# Notebook: a minibinder against the ribosomal protein bS16

The target was bS16, a protein of the small subunit of the bacterial ribosome, and the binder was an 84-residue minibinder. Every structure and every binding outcome below was computed; nothing was measured at the bench.

Target (bS16): MAVRIRLRRMGAKKRPYYRLVVADSRVPRDGSYIEAIGSYDPMTEPAVIKVDVEKALLWLSRGAQPSDSARQVLEKAGVLEKYKSGTAAGSGEEGEQNGALAGAGAQDGGTN

Starting binder: MKEFFEFAKEKLKEYLEFKDHNLGAIPRYEYLIVDDILYKAEIIALVDDYDNLHFIVKILNKKGKRIAAYEWYKGEWTVLEYIN

Modelled complex:
């Protein structure tokens, strides 16, 4: 199906903030989406990227197509690198790659 | 201050005319000089799930502090931040 990963503006007019969402491109754009898998805050310094890596990998494996902007966010978070590595060879357990900082696993995408 | 906003408008014009494929959701940095002081600009162009362009320009001083920020969205510029 034409499932896409896109950025949704969620912030106030003077406070840009984006949610990374999975949506069906065949459904009218009425504000609904299948689920949120992360966020992007460009107003912090440095910018903050949070991605639920397990959900993102699952949707990518199901053929979800990220928009150009969403792809760049996923790449910066290290998700696309993990996806290529996971499909080619074992990524070990279902374990986390963040390791060090609790709750920060998706923030910078582990490797990036 | 007015120079920062004019810089942002000029960058949007360049983006719209040339469709710079290297500019996206991850910031590109550029430099500008205002009153003989060097500043760094951070430029972001992203497209949301309604296909609207969000063009954001942040101006940073030499210490990396954001002192101005502007957003083009749905045909309008909004001043997100301005520090005298």
């Amino acid at each position: 199906m034409a499932v896409r990963i896109r950025l949704r503006r969620m912030g106030a007019k003077k406070r840009p903030y984006y949610r990374l969402v999975v949506a069906d491109s065949r459904v009218p754009r009425d504000g609904s989406y299948i689920e949120a898998i992360g966020s992007y805050d460009p107003m912090t310094e440095p910018a903050v990227i949070k991605v639920d890596v397990e959900k993102a990998l699952l949707w990518l494996s199901r053929g979800a197509q990220p928009s150009d902007s969403a792809r760049q966010v996923l790449e910066k978070a290290g998700v696309l690198e993990k996806y290529k590595s996971g499909t080619a060879a074992g990524s070990g357990e279902e374990g986390e790659q963040n390791g060090a900082l609790a709750g920060a696993g998706a923030q910078d995408g582990g490797t990036n | 201050m007015k120079e920062f906003f004019e810089f942002a408008k000029e960058k949007l014009k360049e983006y719209l005319e040339f469709k710079d494929h290297n500019l996206g959701a991850i910031p590109r940095y550029e430099y500008l000089i205002v009153d003989d002081i060097l500043y760094k600009a951070e430029i972001i162009a992203l497209v949301d799930d309604y296909d609207n362009l969000h063009f954001i320009v942040k101006i940073l001083n030499k210490k990396g502090k954001r002192i101005a920020a502007y957003e083009w969205y749905k045909g309008e510029w909004t001043v997100l931040e301005y520090i005298n």

In the starting pose, the binder lay across a strongly basic strand of the target and a neighboring loop. The target strand offered R6, L7, R8 and R9. Binder D49, in a loop, reached a salt bridge to R8, and its backbone paired with the backbone of L7. Binder E71 made a salt bridge to R9. Greasier contacts sat alongside: binder L46 on L7, Y18 and Y40, and binder L80 on K14, P16 and M43. At the target loop P42–E45, binder K58 bridged to E45 and hydrogen-bonded to the backbone of P42 and T44. One binder residue, E42, sat uncomfortably near E45, acid beside acid. At the edge, the backbone of binder A25 hydrogen-bonded to Y40 and Q72 on the target.

Each step below swapped one or more binder residues in the template, meaning the best design so far by prediction.

## Step 1: D49E

With D49E in place, the binder was predicted to match the template, which stayed unchanged. D49 sat in a loop against the target's basic strand. E49 kept the salt bridge to R8, the backbone pairing with L7 and the packing on R6 and R8, but gave up a backbone hydrogen bond to R29. The likely reason for the tie is that both side chains carry the same negative charge.

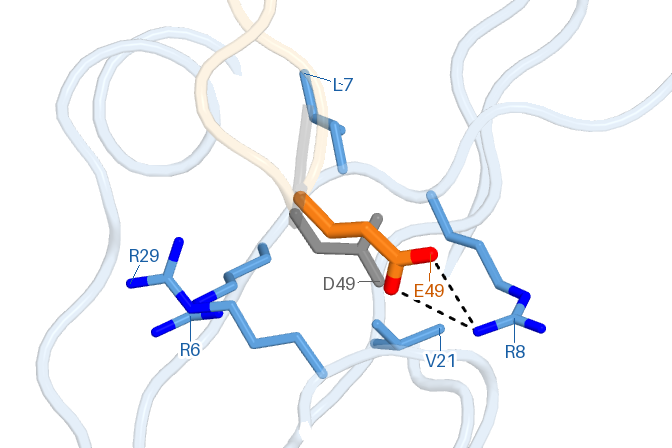
Close-up of D49E, old side chain gray, new one orange, with target residues R6, L7, R8, V21 and R29 in blue. Throughout, dashed lines are the polar contacts of just the one model drawn; a bond that most other predictions lack is treated as absent in the text.

## Step 2: L80Q

Binding of the target by this binder after L80Q was predicted to remain comparable, so the template stood. L80, on the binder's last strand, had rested on K14, P16 and M43 of the target. The polar Q80 made only slight contact with K14. Elsewhere, binder L46 gained contact with P42 and I56 with M43, which may have made up for the lost greasy surface.

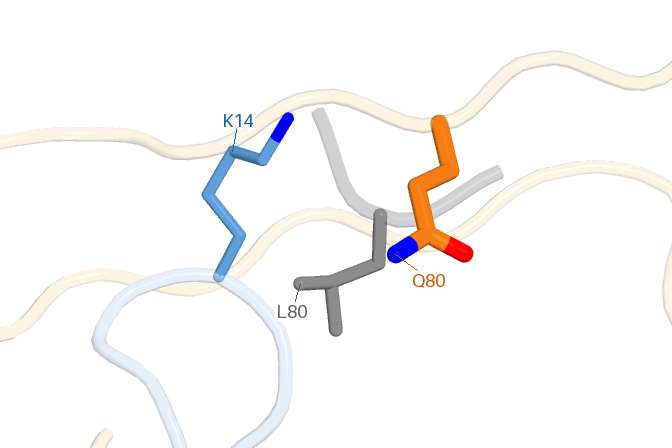
Close-up of L80Q, with the old binder laid onto the new pose and target residue K14 drawn.

## Step 3: A45N

Predicted annotation for A45N: affinity-reducing. The template was kept. A45, on the binder's second strand, had only grazed target S69, and N45 held no lasting contact at all. Binder R66 picked up a salt bridge to E45 of the target, but the backbone of A25 lost its hydrogen bond to Y40 and K58 lost its packing on M43. Those losses probably outweighed the gain.

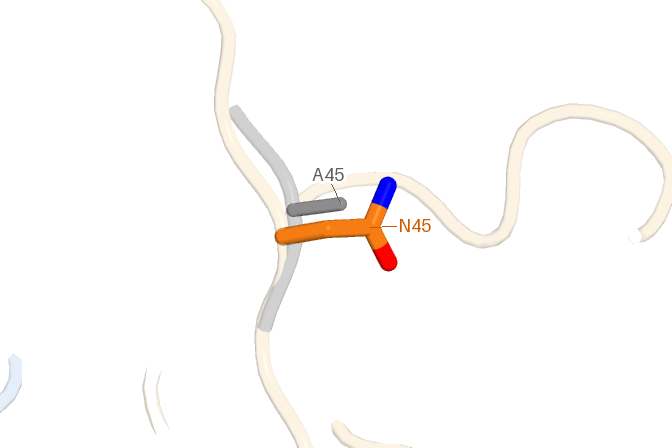
Close-up of A45N, where no target residue lies close enough to be drawn.

## Step 4: A25P

With A25P in place, the binder was predicted to outperform the template by a large margin, and it became the new template. Position 25 lies in a binder loop beside the target's helix. A25 had packed on S69, with backbone hydrogen bonds to Y40 and Q72. P25 kept only the one to Y40, but its larger nonpolar ring packed on Y40, S69, Q72 and V73. That wider contact may explain the gain.

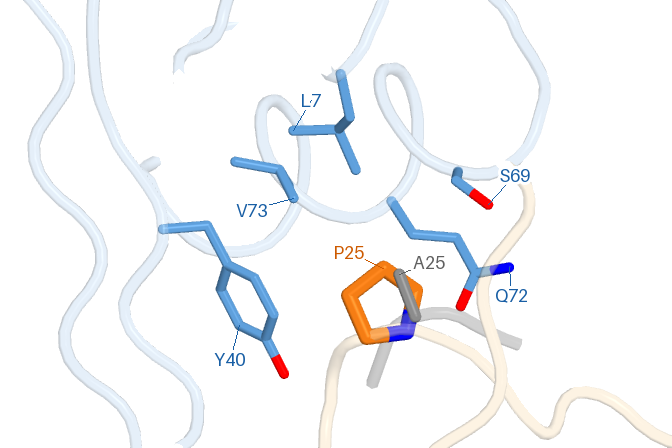
Close-up of A25P, with target residues L7, Y40, S69, Q72 and V73.

## Step 5: G24Q/E42N/K58R/L80F

Binding of the target by this binder after G24Q/E42N/K58R/L80F was predicted to deteriorate badly, and the template stayed. Before the swaps, G24 brushed Q72, E42 faced the like-charged E45, K58 held E45 and the backbone of P42 and T44, and L80 packed on K14, P16 and M43. The modelled variant did not settle into a trustworthy position, so its new contacts could not be read. With four swaps made together, the fault could not be assigned.

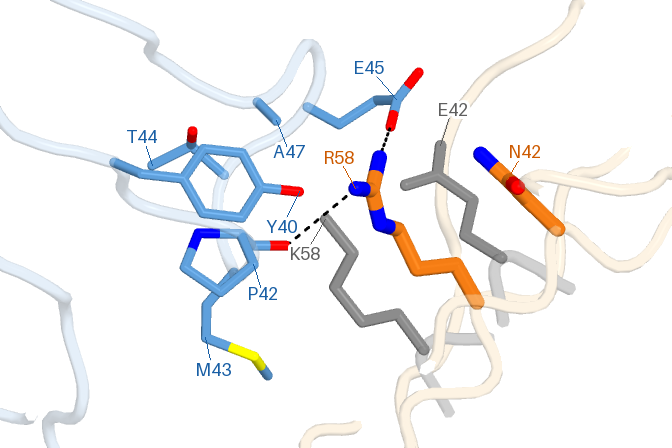
Close-up of K58R and E42N, with target residues Y40, P42, M43, T44, E45 and A47.

## Step 6: P25R/D51V/L60I/E71S

Predicted annotation for P25R/D51V/L60I/E71S: strongly affinity-reducing. The template was kept. P25's broad packing shrank to a light touch on Q72 by R25. On the binder's third strand, V51 lacked the salt bridge D51 had made to R29, and I60 only skimmed E45, where L60 had packed. On the fourth strand, S71 lost the salt bridge to R9. Removing two acids that faced target arginines probably hurt, though the swaps were not separated.

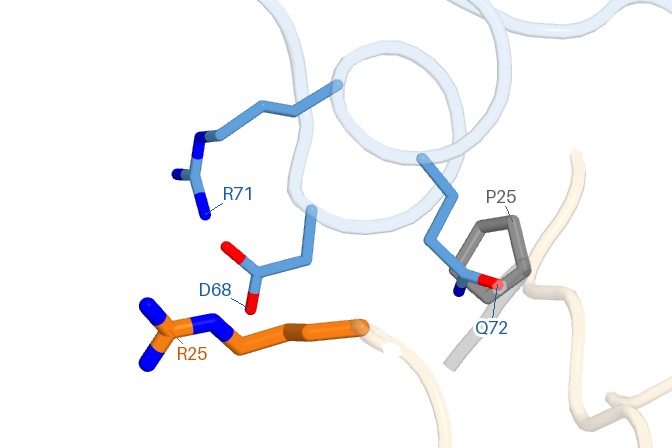
Close-up of P25R, with the old binder laid onto the new pose and target residues D68, R71 and Q72.

## Step 7: Y73R

With Y73R in place, the binder was predicted to outperform the template, and it was carried forward. Position 73 is on the binder's fourth strand. Y73 had scarcely met target R9, whereas R73 packed on it. Two positive charges now sat close together, which ordinarily repels, so the contacts did not fully account for the gain.

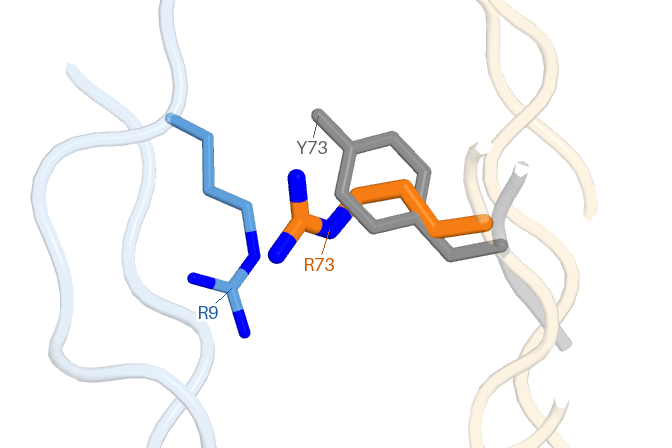
Close-up of Y73R, with target residue R9.

## Step 8: D49E

Binding of the target by this binder after D49E was predicted to remain comparable, and the template did not change. This was the swap from step 1, now in a different background. Both D49 and E49 packed on R6 and R8, bridged to R8 and paired backbone to backbone with L7. Equal charge and unchanged contacts fit the tie.

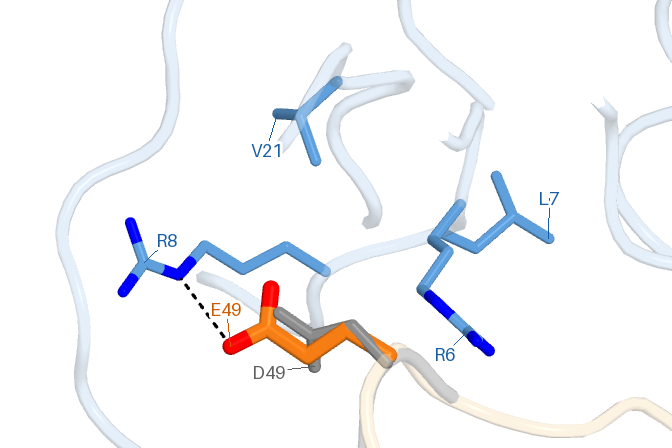
Close-up of D49E in the newer template, with target residues R6, L7, R8 and V21.

## Step 9: D48K/K58Q/A69L/E71V

Predicted annotation for D48K/K58Q/A69L/E71V: strongly affinity-reducing. The template was kept. D48 had lightly touched R6 and L7, K58 had bridged to E45 and bonded to the backbone of P42, A69 had grazed M43, and E71 had bridged to R9. No dependable placement came out of the model, so the new contacts were unknown. Losing charges that complemented the target may have contributed, but no single swap could be blamed.

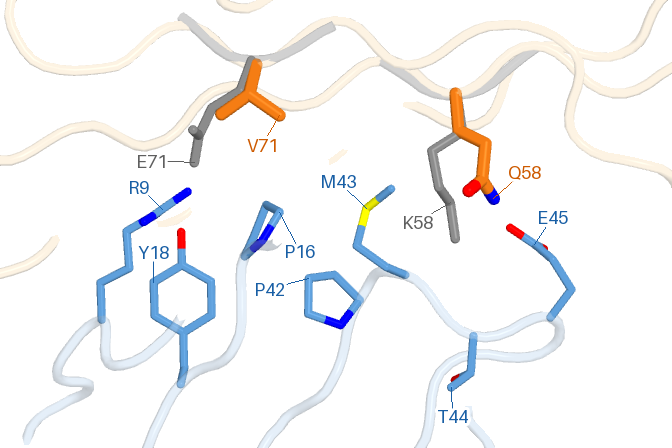
Close-up of K58Q and E71V, with the variant laid onto the earlier design's pose and target residues R9, P16, Y18, P42, M43, T44 and E45.

## Step 10: E71S

With E71S in place, the binder was predicted to underperform the template, which stayed. Here position 71 was tested alone. E71 had made a salt bridge to target R9; S71 made no lasting contact, and neighboring R73 stopped packing on R9 too. Serine carries no charge to offer the arginine, which probably explains the loss.

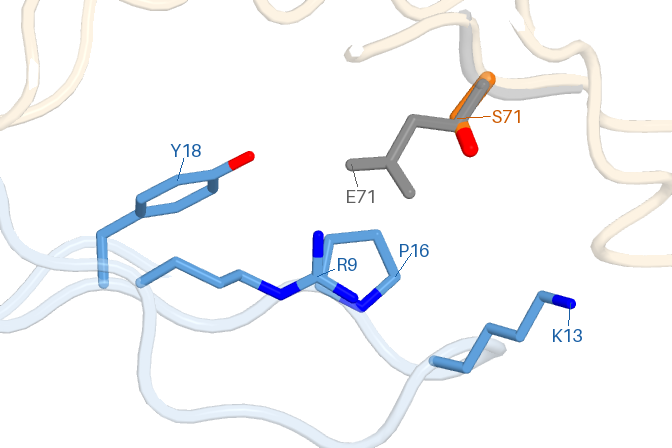
Close-up of E71S, with target residues R9, K13, P16 and Y18.

## Step 11: R73E

Binding of the target by this binder after R73E was predicted to deteriorate, so R73 remained in the template. R73 had packed on R9 despite the matching charge. E73 made a salt bridge to R9, and D49 gained contact with L7. On paper that looks like an improvement, and the contacts did not explain the result.

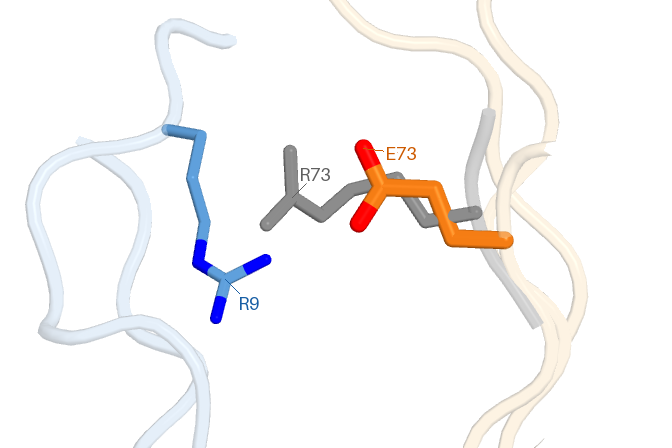
Close-up of R73E, with target residue R9.

## Step 12: L46F/D51E/L60F/E71Y

Predicted annotation for L46F/D51E/L60F/E71Y: strongly affinity-reducing. The template was kept. F46 held L46's contacts with L7, Y18 and Y40 and added S69, and F60 packed on E45, which L60 had only brushed. Y71 packed on P16 and hydrogen-bonded to R9 and Y18, but replaced E71's salt bridge. E51 lost the salt bridges D51 had made to R6 and R29. The lost charge pairs may have outweighed the added packing, but the swaps were untested singly.

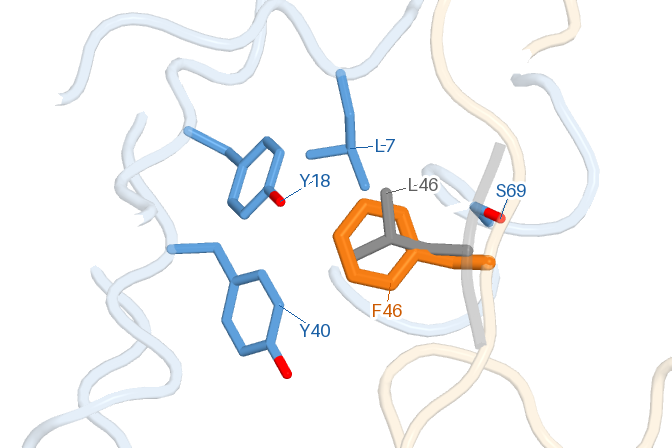
Close-up of L46F, with target residues L7, Y18, Y40 and S69.

## Step 13: N22D/V47I/D48W/L80I

With N22D/V47I/D48W/L80I in place, the binder was predicted to underperform the template by a wide margin, and the template stayed. D22 touched Q72 as faintly as N22 had. I47 kept the backbone hydrogen bond to S69, and I80 kept L80's packing on K14, P16 and M43. W48 packed on R6, L7, R8 and R29, where D48 had made only light contact. Binder T78 lost its packing on K14. These mostly preserved contacts did not explain so large a drop.

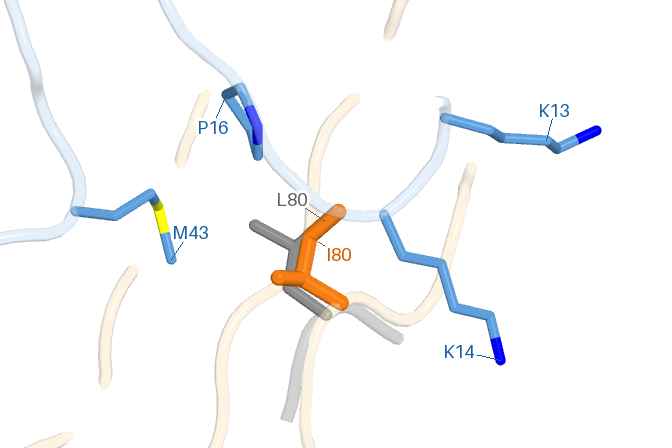
Close-up of L80I, with target residues K13, K14, P16 and M43.

## Step 14: D51Y

Binding of the target by this binder after D51Y was predicted to deteriorate, and the template stayed. D51, on the binder's third strand, had made salt bridges to R6 and R29. Y51 merely skimmed R6. Tyrosine is bulky but uncharged here, so it probably could not replace the acid between two arginines.

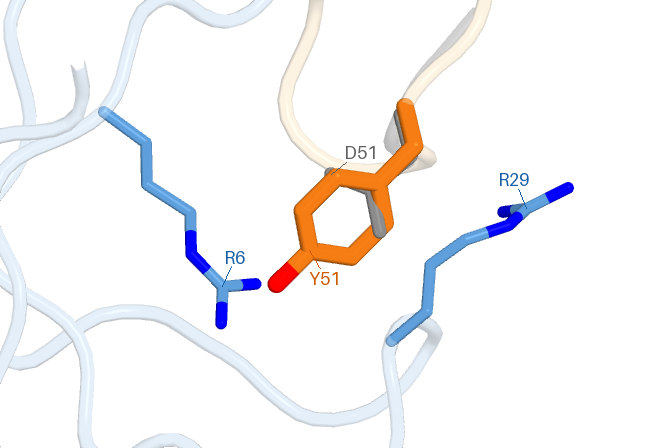
Close-up of D51Y, with target residues R6 and R29.

## Step 15: D49T/D51W/L60Q/E71I

Predicted annotation for D49T/D51W/L60Q/E71I: strongly affinity-reducing. The template was kept. D49 had bridged to R8, D51 to R6 and R29, and E71 to R9, while L60 had lightly touched E45. The model gave no reliable position for the variant, so its contacts stayed unknown. Three acids facing a basic surface vanished at once, a plausible cause, though not one isolated here.

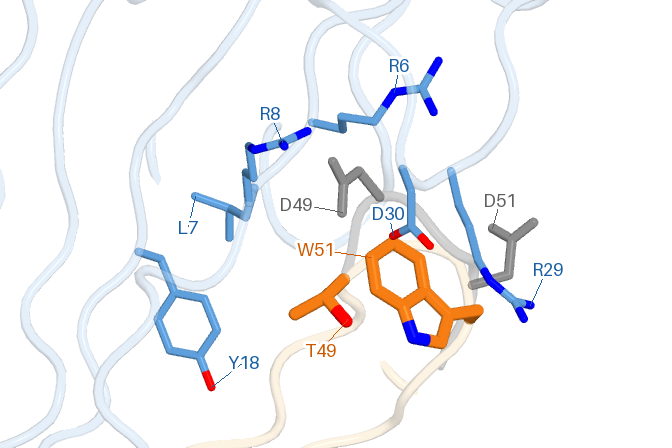
Close-up of D49T and D51W, with target residues R6, L7, R8, Y18, R29 and D30.

## Step 16: L46I

With L46I in place, the binder was predicted to match the template, which stood. L46, on the second strand, had packed on L7, Y18 and Y40. I46 kept both tyrosines and lost L7. The two side chains are similarly greasy and similar in size, which probably explains the tie.

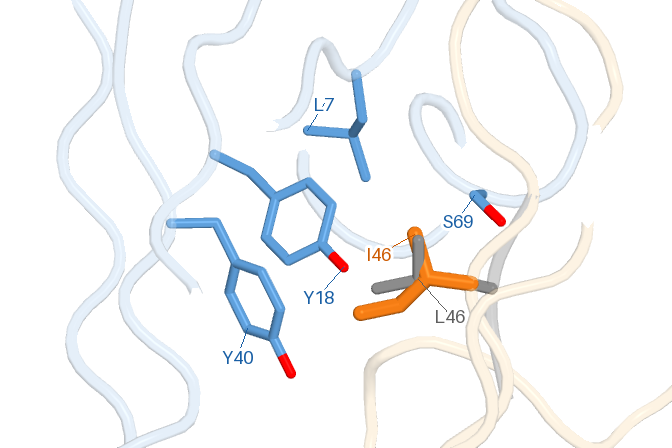
Close-up of L46I, with target residues L7, Y18, Y40 and S69.

## Step 17: P25A/D36G/E42A/D49E

Binding of the target by this binder after P25A/D36G/E42A/D49E was predicted to improve, and the variant became the new template. A25 regained its backbone hydrogen bond to Q72 and kept the one to Y40, but packed only on S69. Position 36 touched nothing before or after. A42 removed the acid that had sat near target E45, and binder Y29 now packed on E45 and hydrogen-bonded to it. E49 kept D49's contacts and added a backbone hydrogen bond to R6. Relief of the repulsion at E45 may have helped, but the four swaps were not separated.

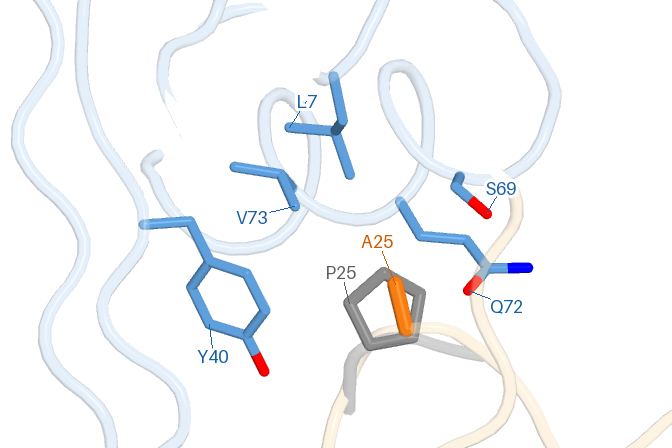
Close-up of P25A, with target residues L7, Y40, S69, Q72 and V73.

## The final design

The step 17 variant was the overall best, predicted to bind far better than the start. It differed from the starting binder by D36G, E42A, D49E and Y73R, since position 25 had returned to alanine.

Final binder: MKEFFEFAKEKLKEYLEFKDHNLGAIPRYEYLIVDGILYKAAIIALVDEYDNLHFIVKILNKKGKRIAAYEWRKGEWTVLEYIN

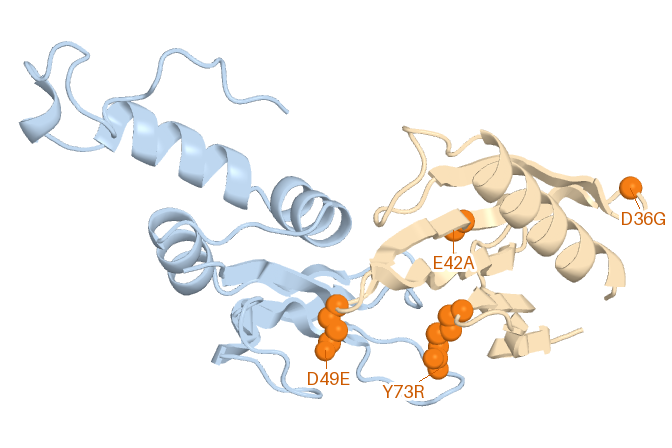
The whole final complex, target pale blue and binder pale orange, with the side chains that differ from the start as orange spheres.

## What this target wants from a binder

The predictions favored acids against the basic strand. E71 opposite R9 had the clearest support, because serine alone there did worse. D51 also mattered: tyrosine alone did worse, and the groups that changed it all failed. At 49, aspartate and glutamate were interchangeable; threonine appeared only in a failed group.

Opposite charge was not a complete rule, however. At 73, arginine beat tyrosine and also beat glutamate, although it sat beside R9. That preference is worth keeping, but its cause remains open.

Around target E45, K58 supplied a fitting positive charge, and both groups that replaced it failed. An acid at 42 looked undesirable: alanine there was part of a winning group, while asparagine was part of a losing one, so the evidence is mixed.

Greasy side chains suited position 46, where leucine and isoleucine tied against Y18 and Y40. Position 80 was more tolerant, since even glutamine alone cost nothing measurable in the predictions. Position 45 favored small alanine over asparagine. At 25, proline first brought a large gain, yet alanine returned within a better group, so either may serve depending on its surroundings; arginine appeared only in a failed group.

Above all, the predictions favored avoiding the wholesale loss of acids facing R6, R8, R9 and R29, and testing swaps singly wherever the cause matters.